# Fitting a helix and a strand to a bacterial oxidoreductase

A site that combines an open strand edge with a nonpolar surface poses a double problem: a binder must supply hydrogen bonds to the backbone while fitting side chains against the hydrophobic residues alongside. The target here was a short-chain dehydrogenase/reductase family oxidoreductase from Bacillota. All structures and binding effects were computed rather than measured, and could be mistaken.

Target sequence: MDAFGRIDVLISNAQASASGVTLAEHTTEQFDLAVYSGLYATFYYMKACYPYLKETRGFMINFASGAGLFGNYDQCAYAAAKEGIRGLTRVAATEWGQDGINVHIVCPLAWIAQLEKFQQAYPEAFKANVKMPPMGHFGDVEKEIGRACVQLASPDFKYMSGETITLEGGMGLRP

Starting minibinder, 63 residues: GISPVEEFVEYIAKAFKNVGNDDDNDEIDKAVIIVFVNVTPDDDGDLVVKSGVLKIRIEPKPS

Structure prediction before any mutation:
């Protein structure tokens, strides 16, 4: 994990699976899967990378989800894990500010190949079931999500920490 | 093929790599670590764990 002898930016994207099962039907095994694959994995890397980020006064970006923010139907364990990640990240913001470490939470709406394949294979189902953000497109992962992350990990954002940043083209606004 | 999580983090990594390619500063030495974990059932119902670490070093240009 520390092959370079330093860490300036840590980015974590840990995801749980088990979508499509309501809260009442979720098994403890399905719930544990999300907790271990998403929440505990994120916790582990935050803890392991802290001493390196302390030395570089570096940046951390943890990906979370609107599923947690808005309590999406049948995303029980995924939503819980992603909100747990938000909670851990906000704790890091308050505890690591004195170390000069900045932490961010990003909730993306990204255009990926799996979604493109769905659109191509089932264009009427896509149009009926996939809601477009106000900007009319899902975010390009490199140019709209990744480049935003590059800026968040820059000196211009050294005073921002603990915030949840929605990169969703106007979708998923929070109070 | 490549999982949606792997695809996502590889494009994020590309954005950070491009900073290094366009940087004309003499001394930028940054290490970017991107971690991912994804566990999903496959079509046969078996759990598939996809995880990894992407490591990017943005080094100064040689003199």
């Amino acid at each position: 994990m520390d092959a370079f002898g330093r860490i300036d930016v840590l980015i974590s994207n840990a995801q749980a699976s088990a979508s499509g099962v309501t809260l009442a039907e979720h098994t403890t095994e399905q719930f544990d899967l999300a907790v271990y694959s998403g929440l505990y994995a994120t916790f582990y890397y935050m803890k392991a990378c802290y001493p390196y980020l302390k030395e570089t006064r570096g940046f951390m970006i943890n990906f979370a989800s609107g599923a947690g923010l808005f309590g999406n139907y049948d995303q029980c364990a995924y939503a819980a894990a992603k909100e747990g990640i938000r909670g851990l990240t906000r704790v890091a913001a308050t505890e690591w500010g004195q170390d000069g470490i900045n932490v961010h939470i990003v909730c993306p709406l990204a255009w990926i190949a799996q979604l493109e394949k769905f659109q191509q294979a089932y264009p009427e189902a896509f149009k009926a079931n996939v809601k477009m953000p106000p900007m009319g497109h899902f975010g390009d992962v490199e140019k709209e999500i990744g480049r935003a992350c590059v800026q968040l990990a820059s000196p211009d954002f050294k005073y921002m920490s603990g915030e949840t940043i929605t990169l969703e083209g106007g979708m998923g606004l929070r109070p | 093929g490549i999982s949606p999580v792997e695809e996502f983090v590889e494009y994020i990594a590309k954005a950070f790599k491009n900073v290094g390619n366009d940087d004309d500063n003499d001394e930028i030495d940054k290490a970017v670590i991107i971690v991912f974990v994804n566990v999903t059932p496959d079509d046969d119902g078996d759990l598939v764990v996809k995880s990894g670490v992407l490591k990017i070093r943005i080094e100064p240009k040689p003199s």

The binder's first strand paired with target residues D8 through Q15, while its first helix lay against target F63 and the stretch from V141 to V150. Each trial modified the running best, initially the starting design, and substitutions were carried forward only where stated.

## Trial 1: E7K

Binder E7, in the helix, touched target A113 and hydrogen-bonded to its backbone. With E7K in the binder, predicted binding worsened greatly. The variant could not be placed reliably on the target. The lost hydrogen bond or the reversed charge may have been responsible.

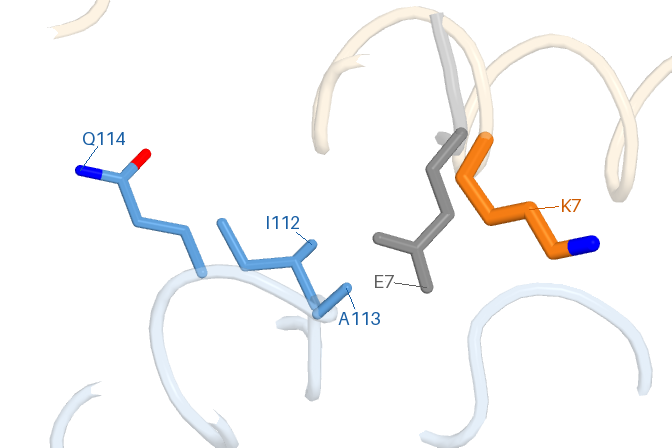
E7K near target I112, A113 and Q114, with the old side chain gray, the new one orange and target residues blue. In every panel, a dashed line is a polar contact in that particular model; the discussion ignores those that don't recur across predictions.

## Trial 2: V39L

Binder V39, in the first strand, rested against target L33 and S37. Predicted engagement of the target by the V39L variant waned. No dependable arrangement emerged, perhaps because leucine reached too far for the available space.

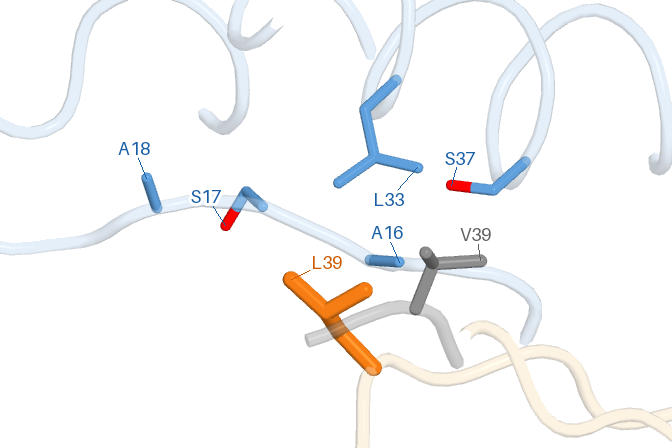
V39L beside target A16, L33 and S37.

## Trial 3: I12S

Binder I12 extended from the helix to target V141 and I145. The computed verdict on I12S was a loss. The binder's position became uncertain; small, polar serine probably covered this hydrophobic patch poorly.

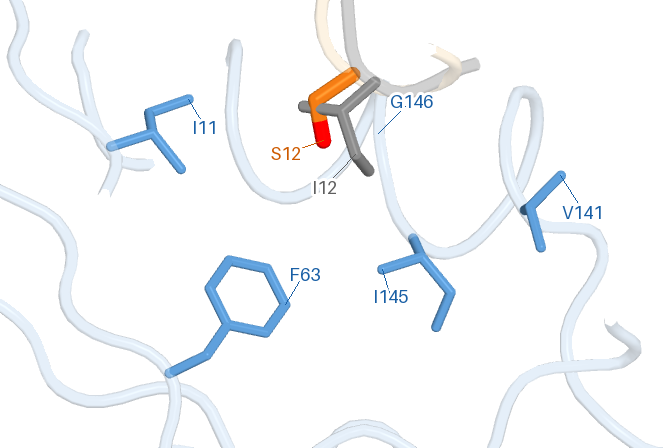
I12S with target F63, V141 and I145.

## Trial 4: Y11R and V35P

Binder Y11 touched target V141 and E142, while binder V35 met target L10, S12 and Y45 and shared backbone hydrogen bonds with I11 and N13. With Y11R and V35P together, predicted binding worsened sharply. No reliable complex resulted. Proline lacks the amide hydrogen used in strand pairing, making it a plausible cause, but neither substitution was isolated.

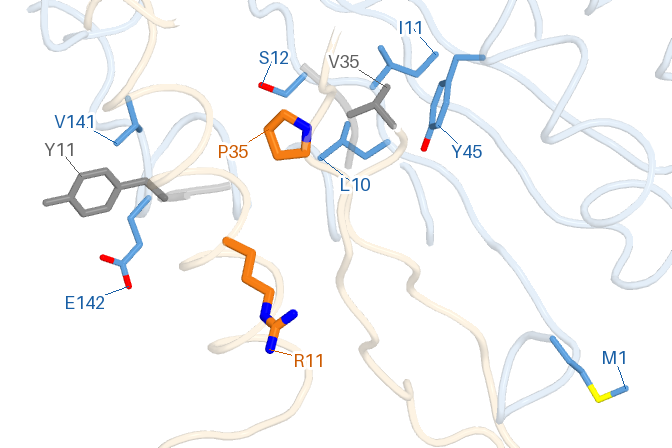
V35P and Y11R with target L10, S12, Y45, V141 and E142.

## Trial 5: Y11E and K30M

Binder Y11 lay against target V141 and E142, and binder K30, in the first strand, against target D8. Modelled engagement by the variant carrying Y11E and K30M fell steeply. Its contacts could not be established. Adding a carboxylate near target E142 and removing a positive charge near D8 could each have been unfavorable.

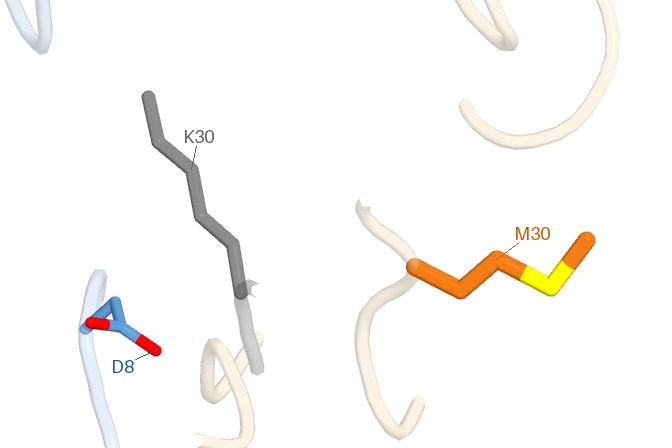
K30M near target D8, overlaid on the earlier design's pose.

## Trial 6: I12W and A31N

Binder I12 contacted target V141 and I145; binder A31 touched target F4 and R6 and paired with the backbone of D8 and V9. The predicted verdict on I12W with A31N was a heavy loss. Placement was unreliable. Tryptophan may have overfilled a space suited to isoleucine, although asparagine could also have contributed.

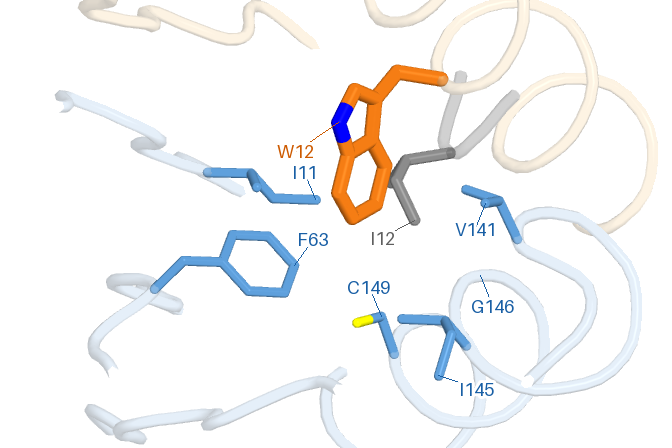
I12W superimposed on the earlier design's pose, among target F63, V141 and I145.

## Trial 7: V9M

Binder V9, in the helix, only grazed target N13. With V9M in the binder, predicted binding improved, and this variant became the running best. M9 packed against target N13 and F63, and binder I12 also reached F63. Binder E7 lost its contacts with target A113, as did binder F8 with target N13. The longer, flexible methionine probably filled space that valine had left open.

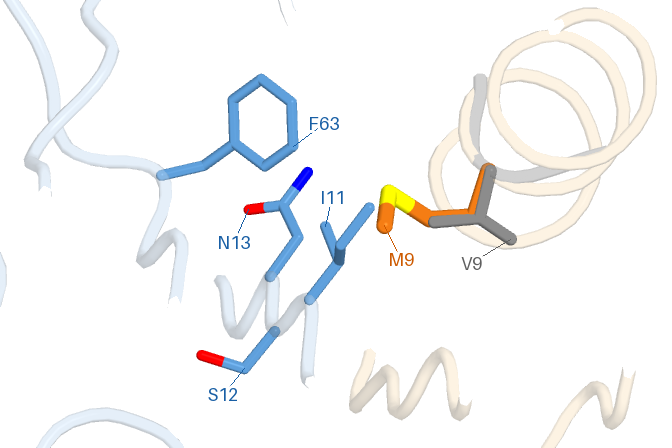
V9M facing target I11, S12, N13 and F63.

## Trial 8: V32A

Binder V32, in the first strand, leaned on target V9. Predicted engagement by the V32A variant dropped sharply. No trustworthy placement was found. Alanine's lone methyl group may have left a gap beside the paired strands.

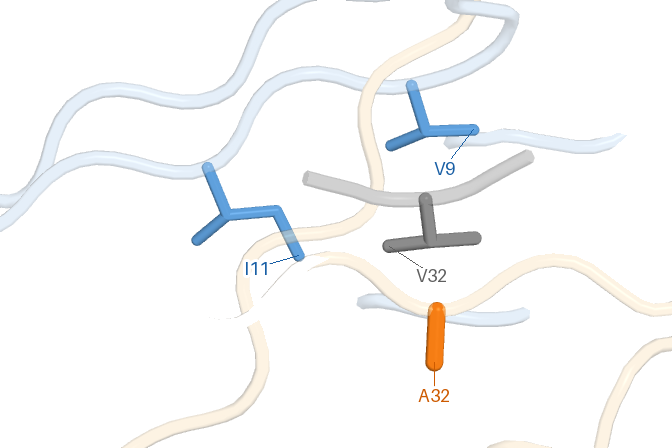
V32A laid over the earlier design's pose, near target V9 and I11.

## Trial 9: F36N

Binder F36, also in that strand, made only marginal contact with target N13. The computed verdict on F36N was a loss. N36 remained marginal, but binder I33 lost target F4 and binder V35 lost target L10. Asparagine favors strands less than phenylalanine does, so the effect may have been indirect.

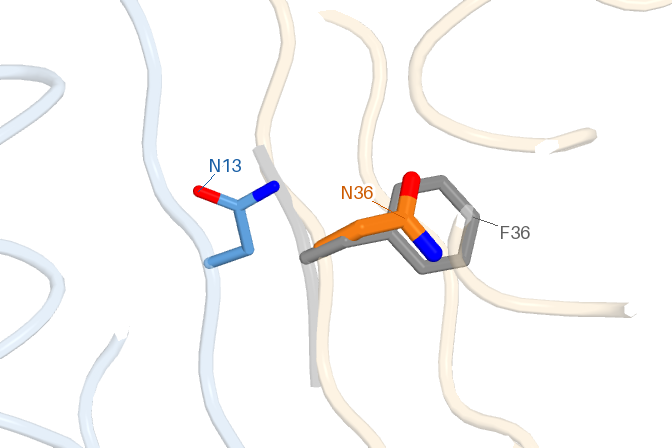
F36N next to target N13.

## Trial 10: A31M

Binder A31 touched target F4 and R6 while hydrogen-bonding to D8 and V9. With A31M in the binder, predicted binding held about steady, and the running best was retained. M31 preserved the hydrogen bonds and the R6 contact, although both it and binder R57 lost target F4. This position probably contributed mainly through its backbone.

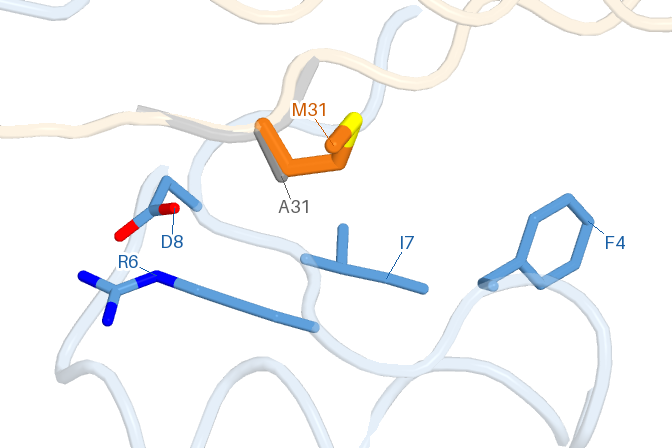
A31M alongside target F4, R6, I7 and D8.

## Trial 11: A15V

Binder A15 sat against G146 and R147 of a target helix. Modelled engagement by the A15V variant waned greatly. V15 kept both contacts and added target E142, and binder F8 gained target I145. However, binder I12 lost target F63 and V141, and binder N18 lost its hydrogen bond to E142. The branched valine probably disturbed a close fit between the helices.

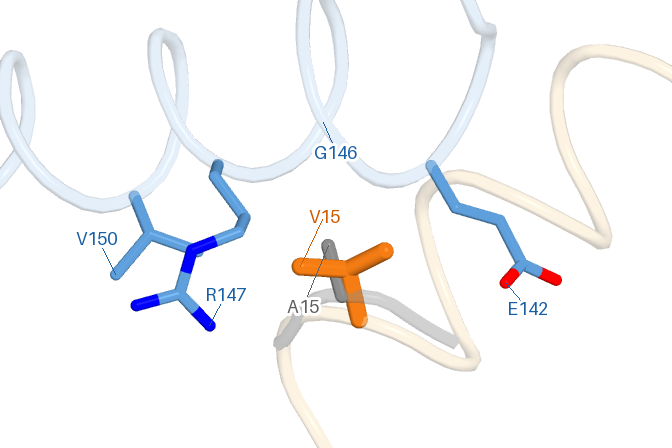
A15V opposite target E142, G146, R147 and V150.

## Trial 12: V32L

Binder V32 contacted target V9. The predicted verdict on V32L was a loss. Leucine kept that contact, and binder M9, A15 and V53 gained target I11, E142 and Y45, respectively. Yet binder I33 and V35 lost target F4 and L10. Since alanine had also fared poorly, valine's intermediate size and strand-favoring shape appeared to suit this position.

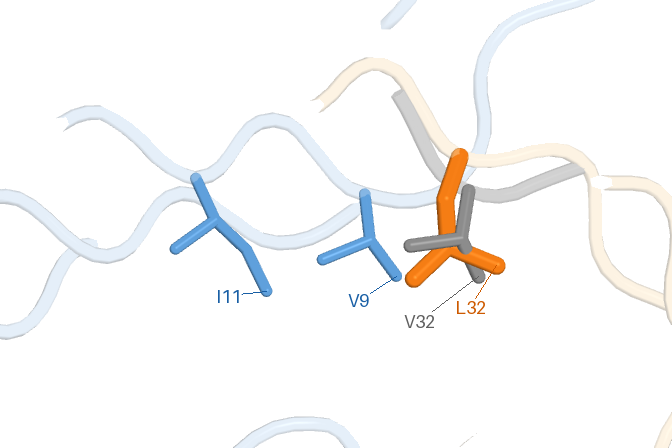
V32L with target V9 and I11.

## Trial 13: F8I

Binder F8, in the helix, spanned target F63, P108, A110 and V141. With F8I in the binder, predicted binding worsened greatly. I8 reached only target A110 and I112. Binder P4 and E7 gained contacts around target I112, while binder I12 lost target V141 and I145, and binder V35 lost target L10. Isoleucine apparently could not replace the broad aromatic ring.

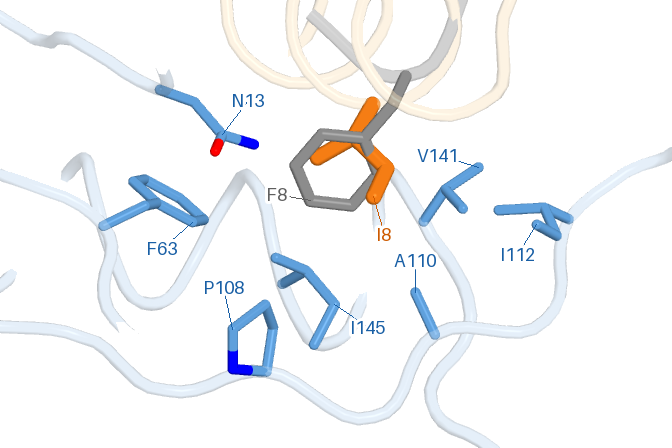
F8I among target F63, P108, A110, I112 and V141.

## Trial 14: V35L

Binder V35 packed against target L10, S12 and Y45. Predicted engagement by the V35L variant declined. L35 retained those neighbors and the backbone pairing, while binder I12 lost target F63. The local contacts did not explain the result.

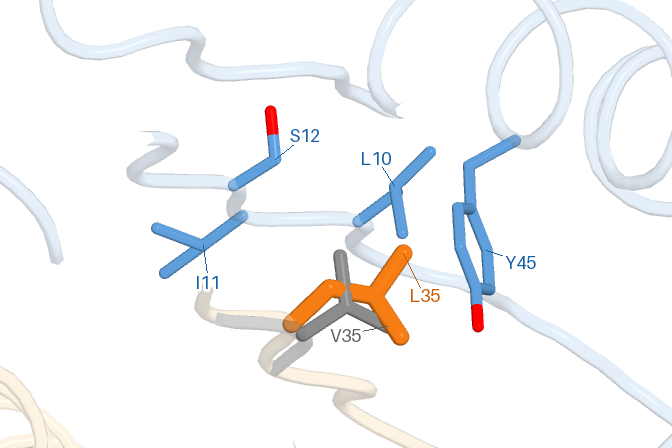
V35L beside target L10, I11, S12 and Y45.

## Trial 15: F16M

Binder F16 projected from the helix toward target V9, I11, C149 and V150. The computed verdict on F16M was a large loss. The complex could not be modelled with confidence. Methionine was still nonpolar, suggesting that the ring's bulk and rigidity mattered.

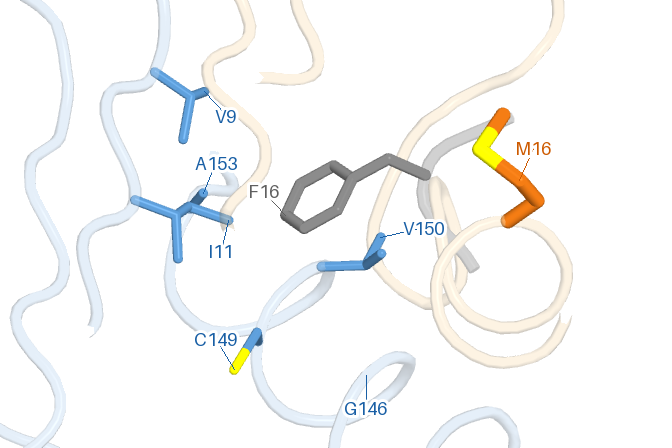
F16M overlaid on the earlier design's pose, with target V9, I11, C149 and V150.

## Trial 16: V35I and R57F

Binder V35 met target L10, S12 and Y45; binder R57, in the second strand, touched target F4 near the likewise positive R6. With V35I and R57F together, predicted binding worsened sharply. No dependable contacts emerged. Crowding at position 35 would be consistent with V35L, but the two substitutions could not be separated.

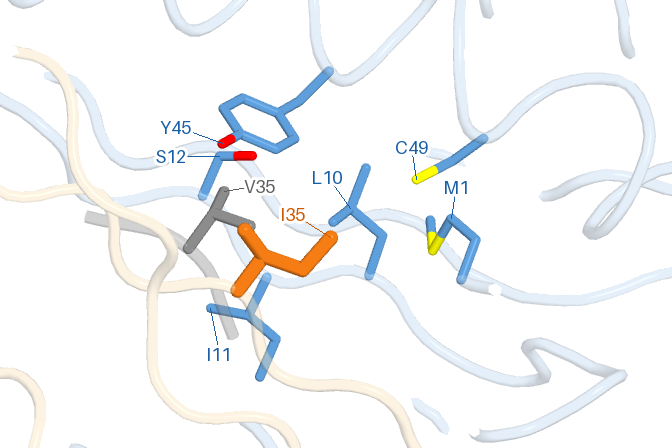
V35I near target L10, S12 and Y45.

## Trial 17: Y11I and N38Y

Binder Y11 touched target V141 and E142, while binder N38, in the first strand, brushed target Q15. Predicted engagement by the variant carrying Y11I and N38Y intensified, and both joined V9M in the running best. Each new residue kept its predecessor's contacts. Binder V49 gained target S37, and binder V39 lost a backbone hydrogen bond to Q15. These changes did not clearly explain the gain, and neither substitution could be credited alone.

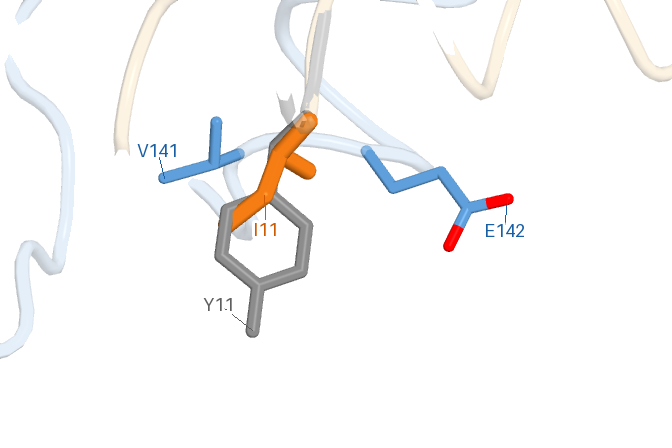
Y11I beside target V141 and E142.

## Trial 18: G20Y

Binder G20, in the helix, had no persistent contact with the target. The predicted verdict on G20Y was a gain, making it the running best. Y20 lightly touched target V9, V150 and A153, and binder D29 gained a backbone hydrogen bond and a salt bridge with target R6. Binder A15, K30 and A31 lost contacts with target R147, A153 and F4, respectively. Replacing glycine may have steadied the helix while covering the rim of the nonpolar patch.

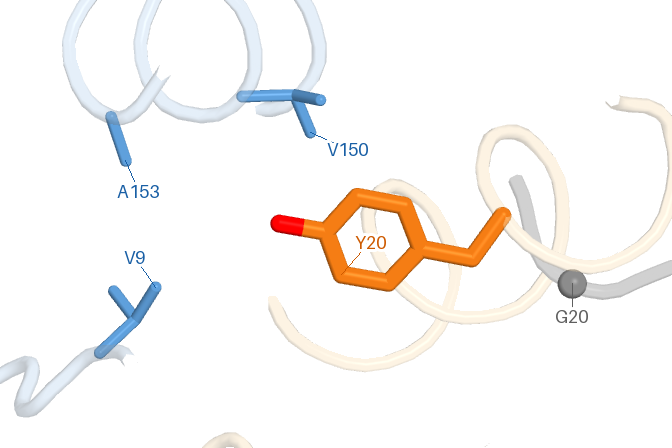
G20Y near target V9, V150 and A153.

## The design with V9M, Y11I, G20Y and N38Y

The overall best carried these four substitutions. It ranked far above the start in predicted binding, and its interface was modelled with confidence.

Final sequence: GISPVEEFMEIIAKAFKNVYNDDDNDEIDKAVIIVFVYVTPDDDGDLVVKSGVLKIRIEPKPS

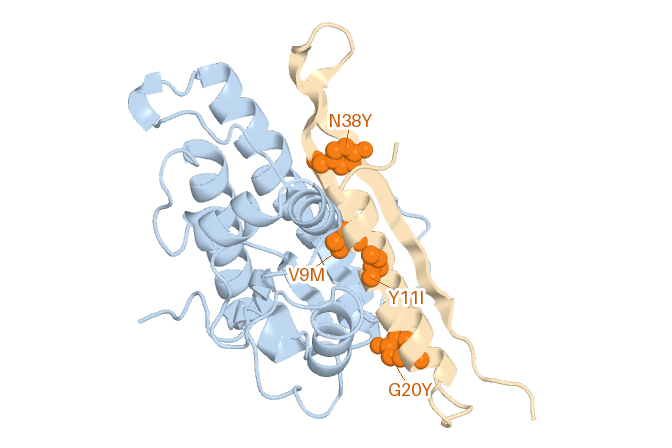
The whole final complex, with the target pale blue, the binder pale orange and side chains that differ from the start as orange spheres.

## What this target wanted from a binder

The predictions favored a binder strand paired with the target's backbone through positions 31, 33, 35 and 37. Valine was preferred to leucine at binder positions 32, 35 and 39, and to alanine at 32. Position 31 tolerated methionine, while 36 favored phenylalanine over asparagine despite little direct contact.

On the binder helix, the predictions favored aromatic rings at 8 and 16, methionine at 9 and isoleucine at 12 against target F63, and a small alanine at 15 facing target G146. Tyrosine was preferred to glycine at 20, and binder K14 and N18 supplied polar partners for target E142. Isoleucine at 11 and tyrosine at 38 were supported only as a pair.

By the same predictions, the changes to avoid were lysine at binder position 7, a small polar residue at 12, added bulk at 15, loss of the ring at 8 or 16 and, more tentatively, proline within the pairing strand.